Engineer: The target is a DUF6673 domain-containing protein from Lachnospiraceae, possibly just one domain of it, and the binder is a nanobody.

Target sequence: MFIWNGEKLAFNFLDADMMKKFNDASKEMWKELGEYEEKNVKDGMMGPEGVANESEIMSRFFDAVFGEGSADKIFTAKHDLTERTKAVKKLYSIRDSQLADHEKRVNELSKLLGAE

Starting nanobody: QVQLVESGGGLAKPGGSLRLSCVATGTISKIRFMGWYRQAPGKDRELVAEILPGGLRNYADSVKGRFTISRDDAKNAVYLQMSDLKSEDTAVYYCNIFVRLAGSRYGEEREYWGQGTRVTVSS

Folding the sequences together gives this model.
Amino acid sequence: MFIWNGEKLAFNFLDADMMKKFNDASKEMWKELGEYEEKNVKDGMMGPEGVANESEIMSRFFDAVFGEGSADKIFTAKHDLTERTKAVKKLYSIRDSQLADHEKRVNELSKLLGAE
Amino acid sequence: QVQLVESGGGLAKPGGSLRLSCVATGTISKIRFMGWYRQAPGKDRELVAEILPGGLRNYADSVKGRFTISRDDAKNAVYLQMSDLKSEDTAVYYCNIFVRLAGSRYGEEREYWGQGTRVTVSS
């Protein structure tokens, strides 16, 4: 479950369809951010246009994972890059937690099967 | 797989300067985000400075104009130059990175934290 500004979006990384959406959306997001930075950002300086463009790239990531319109539902401002960066980190943290929980279940099963 | 080694903390007088360093070790393909956080006794951890996607630098209001974050991609390092230090800056400072490891896939980026370096500002 991904929760942002009180909005709850279903997220199960161990669902094959969700895993594919997340991985594909991640690949596209990092590619677009890298391409934008290389072309339009020098020495780490970026103005309002850059903030807007990268915010839109991150919004498309959330729409690709959770469905069209999701970014508009969860974010407080259309072009807040700081908010979106925090949200990306949180979603990746939830993925990590779900993988860790799965690994714990597999280890417990292995202990039951291998201890014999 | 990744360790962060922070250094450069210590004791300073008000108005003084310190430079924090954080060097990431491990097989890193790309550092996506990087930042410095701090935690004073009895308080929640708070953002101090970060380098956002596209290279934009973001600072907490309390440190704007006094602190500067920078990076050295060849060394997998992030730095925090602290100037005009105040007693309110006393805290343990933590390096934070969000990285893709070599050989990993997109979507396998992970967050790593340093162990912390103490900064004390007192007269």

Where is the site?

Analyst: It is mostly helical, including target W30, M58, T85, K89, Y92 and R95, with a loop contributing M46. Nanobody numbering simply runs along the chain. All structures and outcomes here are computed, with each effect inferred by comparing predicted interfaces rather than measured.

Engineer: The starting nanobody is our working design. Its R32, in CDR1, rests against target W30. What does R32→N do?

Analyst: Predicted affinity decreases sharply. No reliable pose emerges, so we can only infer that the shorter side chain supports this arrangement less well.

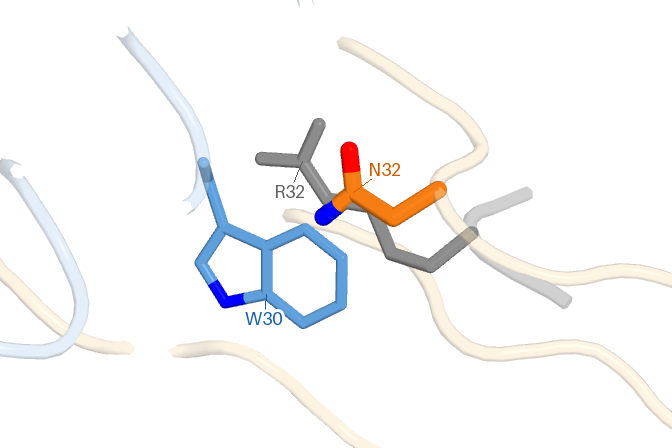
R32→N beside target W30, with the old side chain gray, the new one orange and the target blue. Dashes in these pictures mark polar contacts in a single prediction; some don't hold up in repeat predictions, and the text doesn't count them.

Engineer: What about R32→E + F98→V + G107→E? In CDR3, F98 lies against target W30 and Y92, and the G107 backbone hydrogen-bonds to target R95.

Analyst: The calculation strongly disfavors it, and the placement is uncertain. Valine gives up an aromatic ring, but any of the swaps could be responsible.

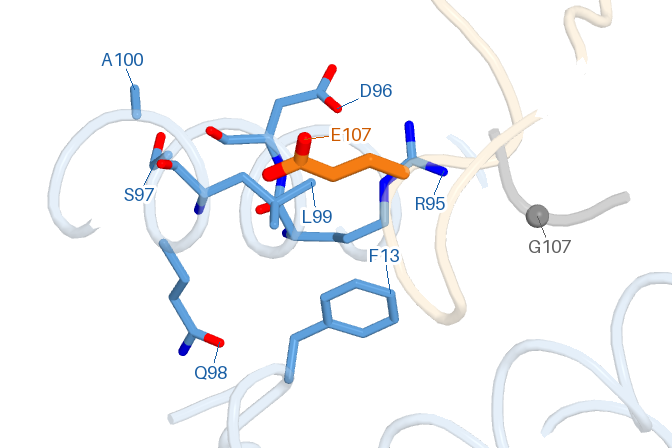
G107→E, laid onto the earlier pose, near target R95, D96 and L99.

Engineer: Consider F33→Y + L52→F + F98→P. Binder F33 touches target W30, M58, T85 and K89, while L52 in CDR2 meets T85.

Analyst: That is predicted to be very damaging, with no dependable pose. Three hydrophobic contacts are altered together, so the cause stays open.

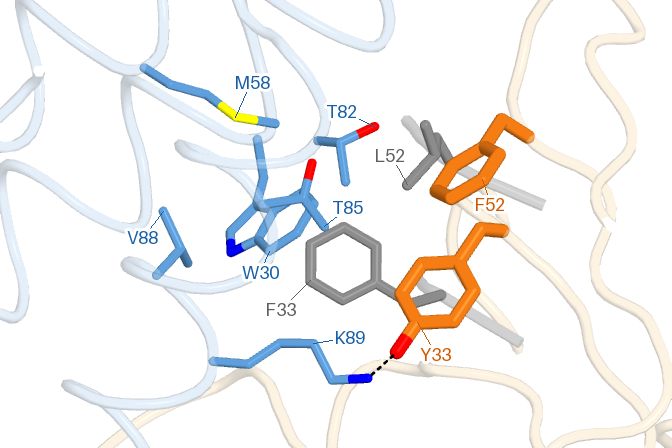
F33→Y + L52→F near target W30, M58, T85 and K89.

Engineer: And F98→R alone, at the contact with target W30 and Y92?

Analyst: Predicted affinity decreases steeply, and the nanobody finds no convincing placement. A flexible, charged chain is probably a poor substitute for a flat, nonpolar ring between aromatic neighbors.

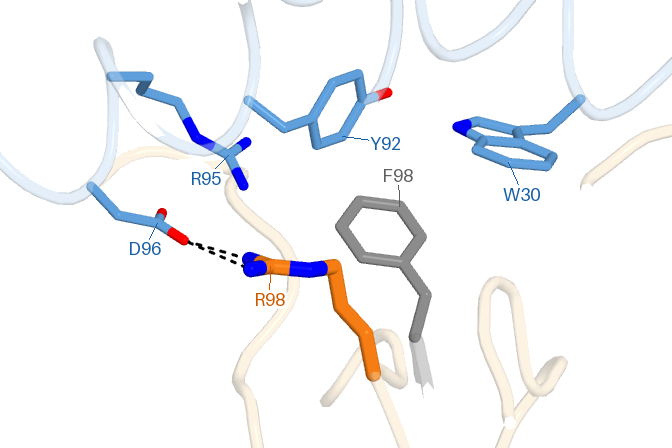
F98→R near target W30, Y92 and R95.

Engineer: Take P53→R + V99→A + G107→Y. Binder P53 sits against target M58, V99 has no consistent contact, and G107 has its backbone bond to R95.

Analyst: Predicted affinity increases, and all three swaps enter the working design. Binder R53 forms a salt bridge with target E37, Y107 only grazes R95, and A99 stays out of contact. Binder G54 also gains a backbone-to-backbone hydrogen bond with target M46, and L56 reaches M45. The charge pair plausibly helps, though its share isn't isolated.

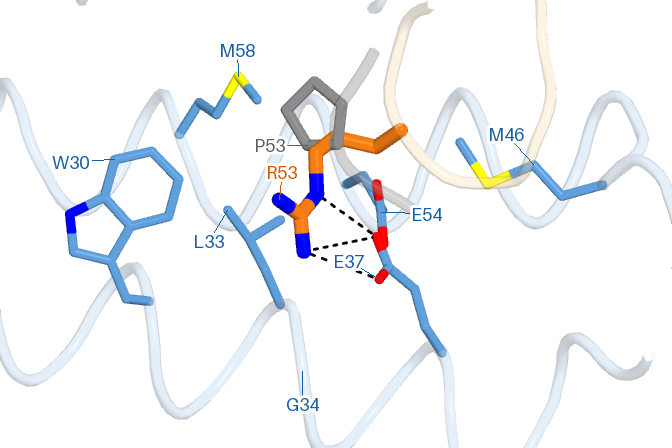
P53→R near target L33, E37 and M58.

Engineer: How about N58→R + E109→W + E111→D? Binder N58 brushes target T82, E109 lies against W30 and Y92 with a backbone bond to R95, and E111 forms a salt bridge with K89.

Analyst: It is heavily disfavored by the calculation. Binder W109 and D111 keep those contacts, but R58 settles on target T82, close to the positive K86. The pose shifts, with binder R32 pairing with target E37 while R53 loses its packing there. Charge repulsion may contribute.

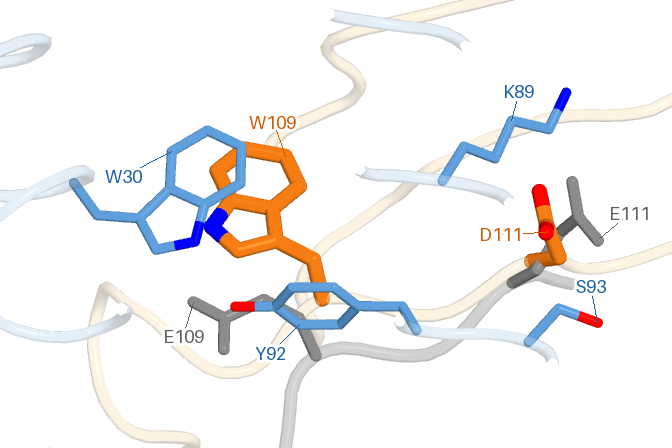
E109→W + E111→D near target W30, K89 and Y92.

Engineer: What happens with R53→N + G54→L + E108→Y? Binder R53 pairs with target E37, G54 bonds to the M46 backbone, and E108 skims R95.

Analyst: They are predicted to be tolerated, with little net change, and the working design stays. Binder N53 hydrogen-bonds to target E54 and touches L81, L54 rests on target E37, G50 and E54, and Y108 still skims R95. Binder E50 gains a salt bridge with target K86. New contacts apparently offset the lost ones.

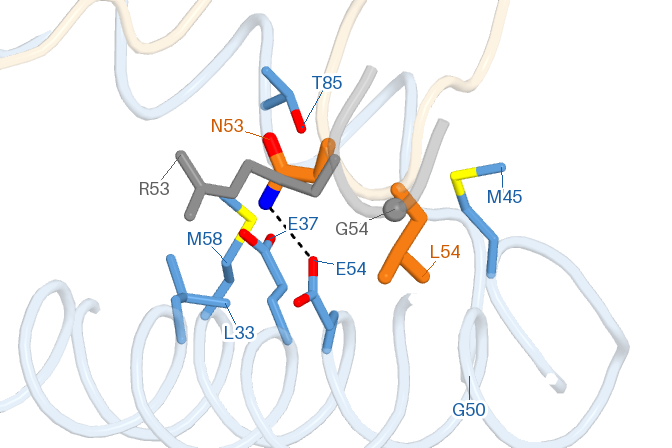
R53→N + G54→L near target E37, G50 and E54.

Engineer: And N58→L + F98→S + E108→L? Binder N58 and E108 lightly touch target T82 and R95 respectively, and F98 now meets W30, K89 and Y92.

Analyst: Predicted affinity decreases greatly, with no trustworthy pose. Tiny, polar serine at 98 is my suspect, given the arginine result, but it isn't tested alone.

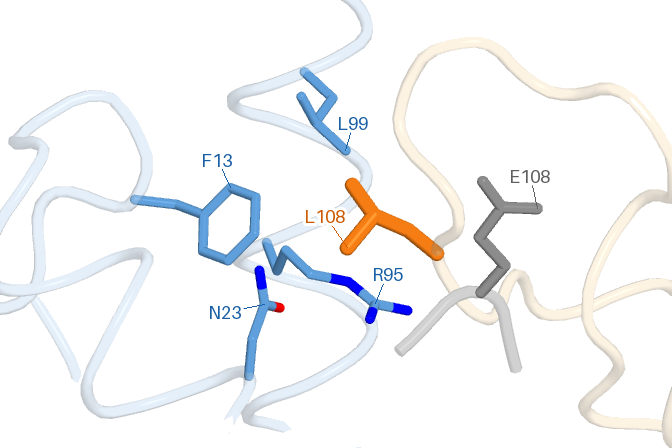
E108→L near target F13, N23, R95 and L99.

Engineer: What of G54→T + F98→D + Y107→S? These alter the binder residues at the target's M46 backbone, its aromatic pair and the edge of R95.

Analyst: The calculation comes out firmly against it and cannot settle on a pose. Aspartate would put a charge against the target's rings, though the other swaps may matter too.

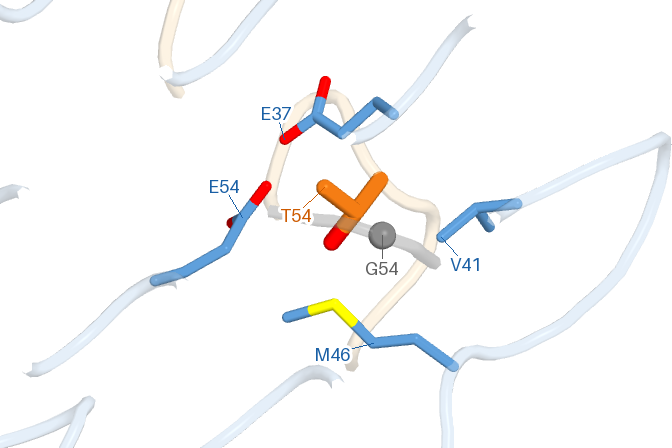
G54→T, laid onto the earlier pose, near target E37, V41, M46 and E54.

Engineer: Take R32→N + L56→V + Y106→Q. Binder R32 leans on target W30, L56 covers M45 and M46, and Y106 has no lasting contact at this point.

Analyst: This is predicted to be advantageous and becomes the working design. Binder N32 and Q106 both touch target W30, and V56 nestles against M46 and L81. Binder G54 adds a backbone bond to target E37, while L52 and N58 engage T82, suggesting a snugger CDR2. R32→N was strongly disfavored alone in the starting nanobody, so its effect seems to depend on its surroundings.

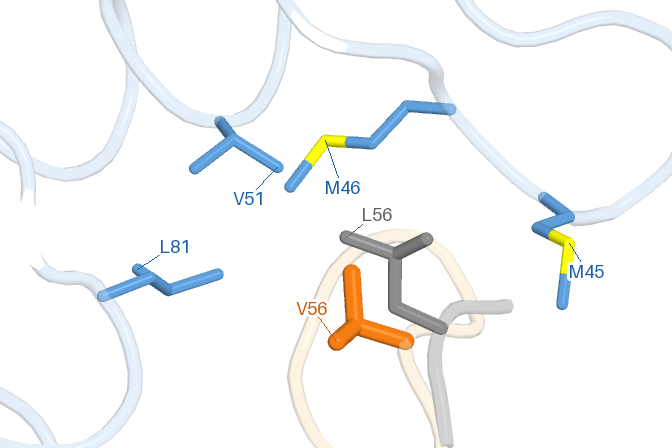
L56→V near target M45, M46, V51 and L81.

Engineer: And F33→N + R53→Y + N58→F? Binder F33 spans target W30, M58, T85 and K89, R53 contacts L33 and E37, and N58 hydrogen-bonds to T82.

Analyst: Predicted affinity decreases by a wide margin. The nanobody docks differently, with N33 on target K27, Y53 on L99 and F58 on K20. Removing a ring, a salt bridge and a hydrogen bond together probably leaves too little to hold the earlier pose.

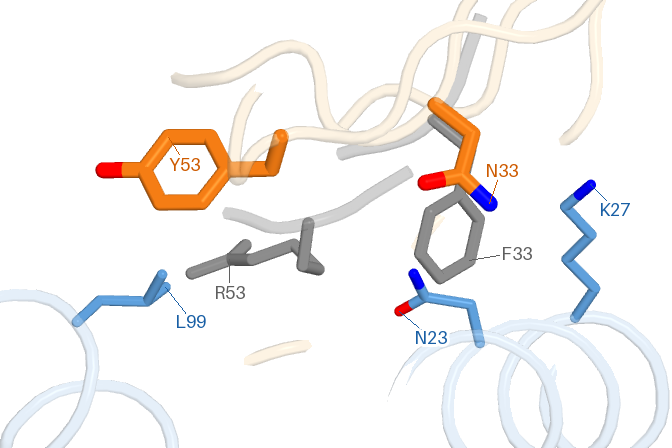
R53→Y + F33→N, with the old binder laid onto the new pose, near target N23, K27 and L99.

Engineer: What about R53→T + R57→Q + Y107→L? Besides R53 at target E37, binder R57 grazes M45, and Y107 now touches N23 and bonds to R95 through its backbone.

Analyst: It is strongly disfavored by the calculation, with no clear placement. Losing the salt bridge may hurt, but the N53 variant was tolerated, so that is an incomplete explanation.

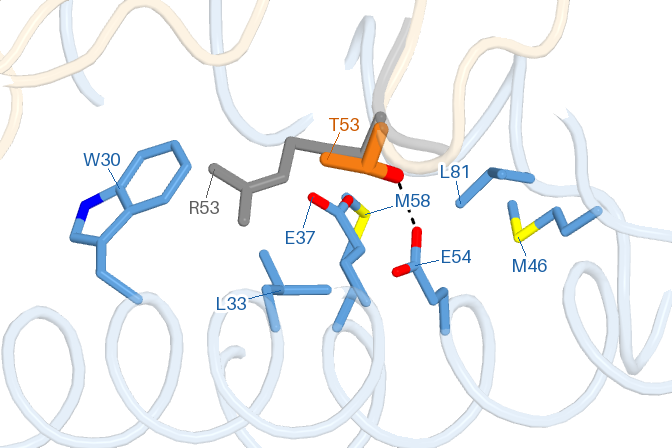
R53→T near target L33, E37 and E54.

Engineer: Consider G54→S + E108→M + E109→N. Binder G54 makes backbone bonds to target E37 and M46, and E108 brushes R95. E109 hydrogen-bonds to W30, lies against W30 and Y92, and has its backbone bond to R95.

Analyst: The set is predicted to be severely damaging. Binder S54 loses both bonds and merely grazes target E54, while M108 still brushes R95. Binder N109 keeps the other contacts but drops the hydrogen bond to W30. These missing bonds are a plausible cause.

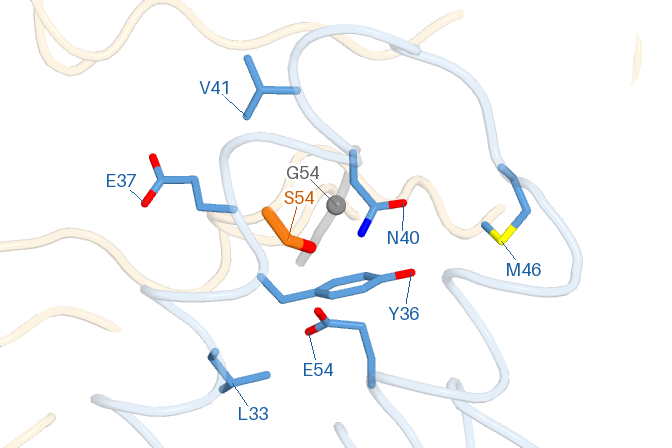
G54→S near target E37, M46 and E54.

Engineer: And F33→Y + R53→L + F98→E? That changes both binder rings on target W30, plus the partner of E37.

Analyst: Predicted affinity decreases drastically, and no credible pose appears. Both rings give way to more polar groups and the charge pair is removed, so the effects can't be separated.

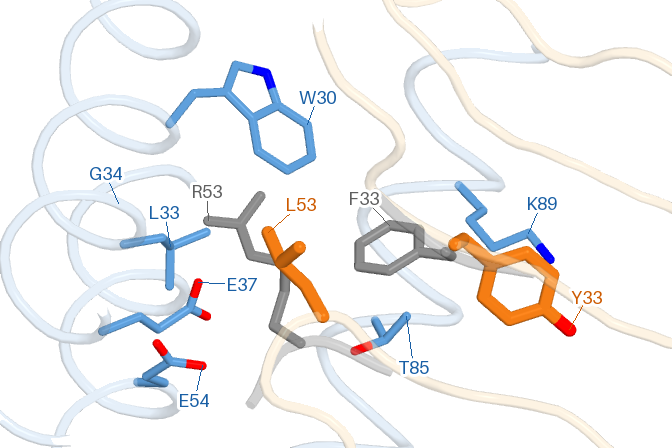
R53→L + F33→Y, laid onto the earlier pose, near target W30, E37, T85 and K89.

Engineer: What does R105→P do? This CDR3 arginine has no regular contact with the target.

Analyst: The calculation favors it, so it joins the working design. Proline makes no regular contact either, and the contacts don't explain the gain. It might restrict the loop to a useful shape.

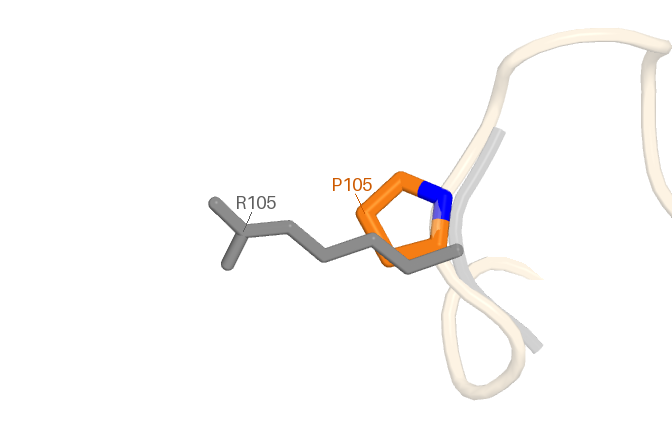
R105→P, with no target residue close enough to be drawn.

Engineer: How about F98→E alone, where the ring meets target W30, K89 and Y92?

Analyst: That is predicted to be highly damaging, leaving no reliable pose even with target K89 as a possible charge partner. Since both charges are disfavored here, nonpolar packing is probably what counts.

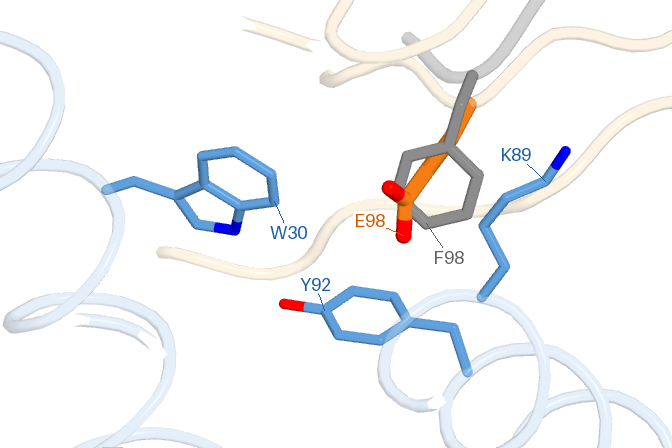
F98→E near target W30, K89 and Y92.

Engineer: And E50→Y + N96→I + F98→I? Binder E50 skims target T82, N96 hydrogen-bonds to K89, and F98 has those same three neighbors.

Analyst: Predicted affinity decreases markedly, and the pose is unresolved. Being hydrophobic may not suffice at 98, although isoleucine at 96 also cannot make the side-chain hydrogen bond that asparagine can.

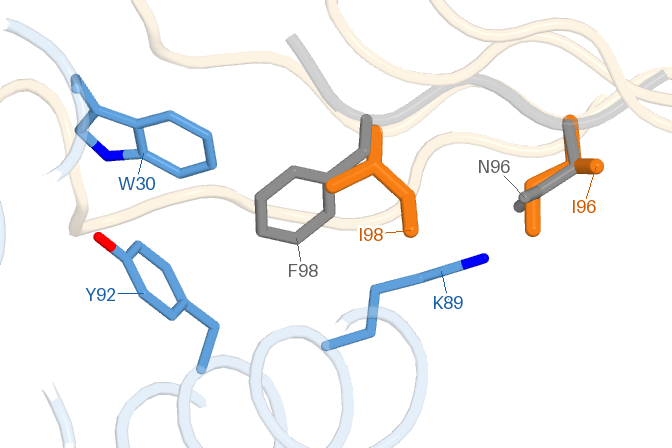
F98→I + N96→I, laid onto the earlier pose, near target W30, K89 and Y92.

Engineer: Which design comes out best overall?

Analyst: The one carrying R32→N + P53→R + L56→V + V99→A + R105→P + Y106→Q + G107→Y. Its predicted affinity is far above the starting nanobody's, and its interface is modelled with confidence.

Final nanobody: QVQLVESGGGLAKPGGSLRLSCVATGTISKINFMGWYRQAPGKDRELVAEILRGGVRNYADSVKGRFTISRDDAKNAVYLQMSDLKSEDTAVYYCNIFARLAGSPQYEEREYWGQGTRVTVSS

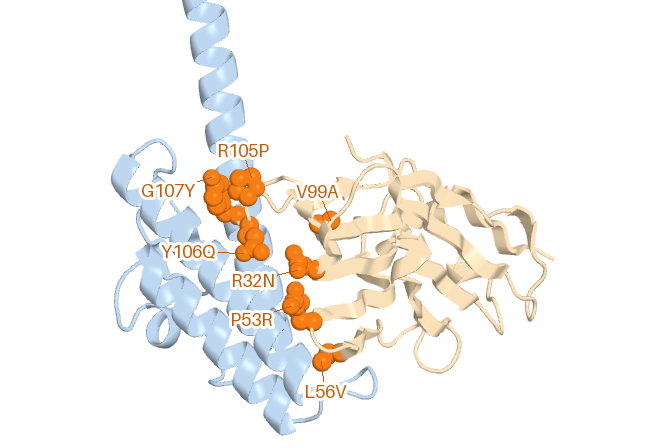
The whole final complex, with the target pale blue, the binder pale orange and side chains that differ from the start as orange spheres.

Engineer: So what does this target want from a binder?

Analyst: The predictions favor an aromatic center, with binder F98 against target W30, K89 and Y92, and F33 against W30, M58, T85 and K89. Every variant replacing either is strongly disfavored, though only F98 is changed alone.

Around that center, they favor matched polar partners. Binder R53 pairs with target E37, N96 and E111 meet K89, E109 hydrogen-bonds to W30, and N58 to T82. Backbone bonds run from binder G54 to target E37 and M46, and from Y107 and E109 to R95. Aliphatic binder L52 and V56 cover the target patch of M46, L81, T82 and T85, and proline suits binder position 105, away from the interface.

They argue most clearly against a charge at binder position 98. More tentatively, avoid placing a positive charge near target K86, or removing CDR2 hydrogen bonds and salt bridges without compensating contacts.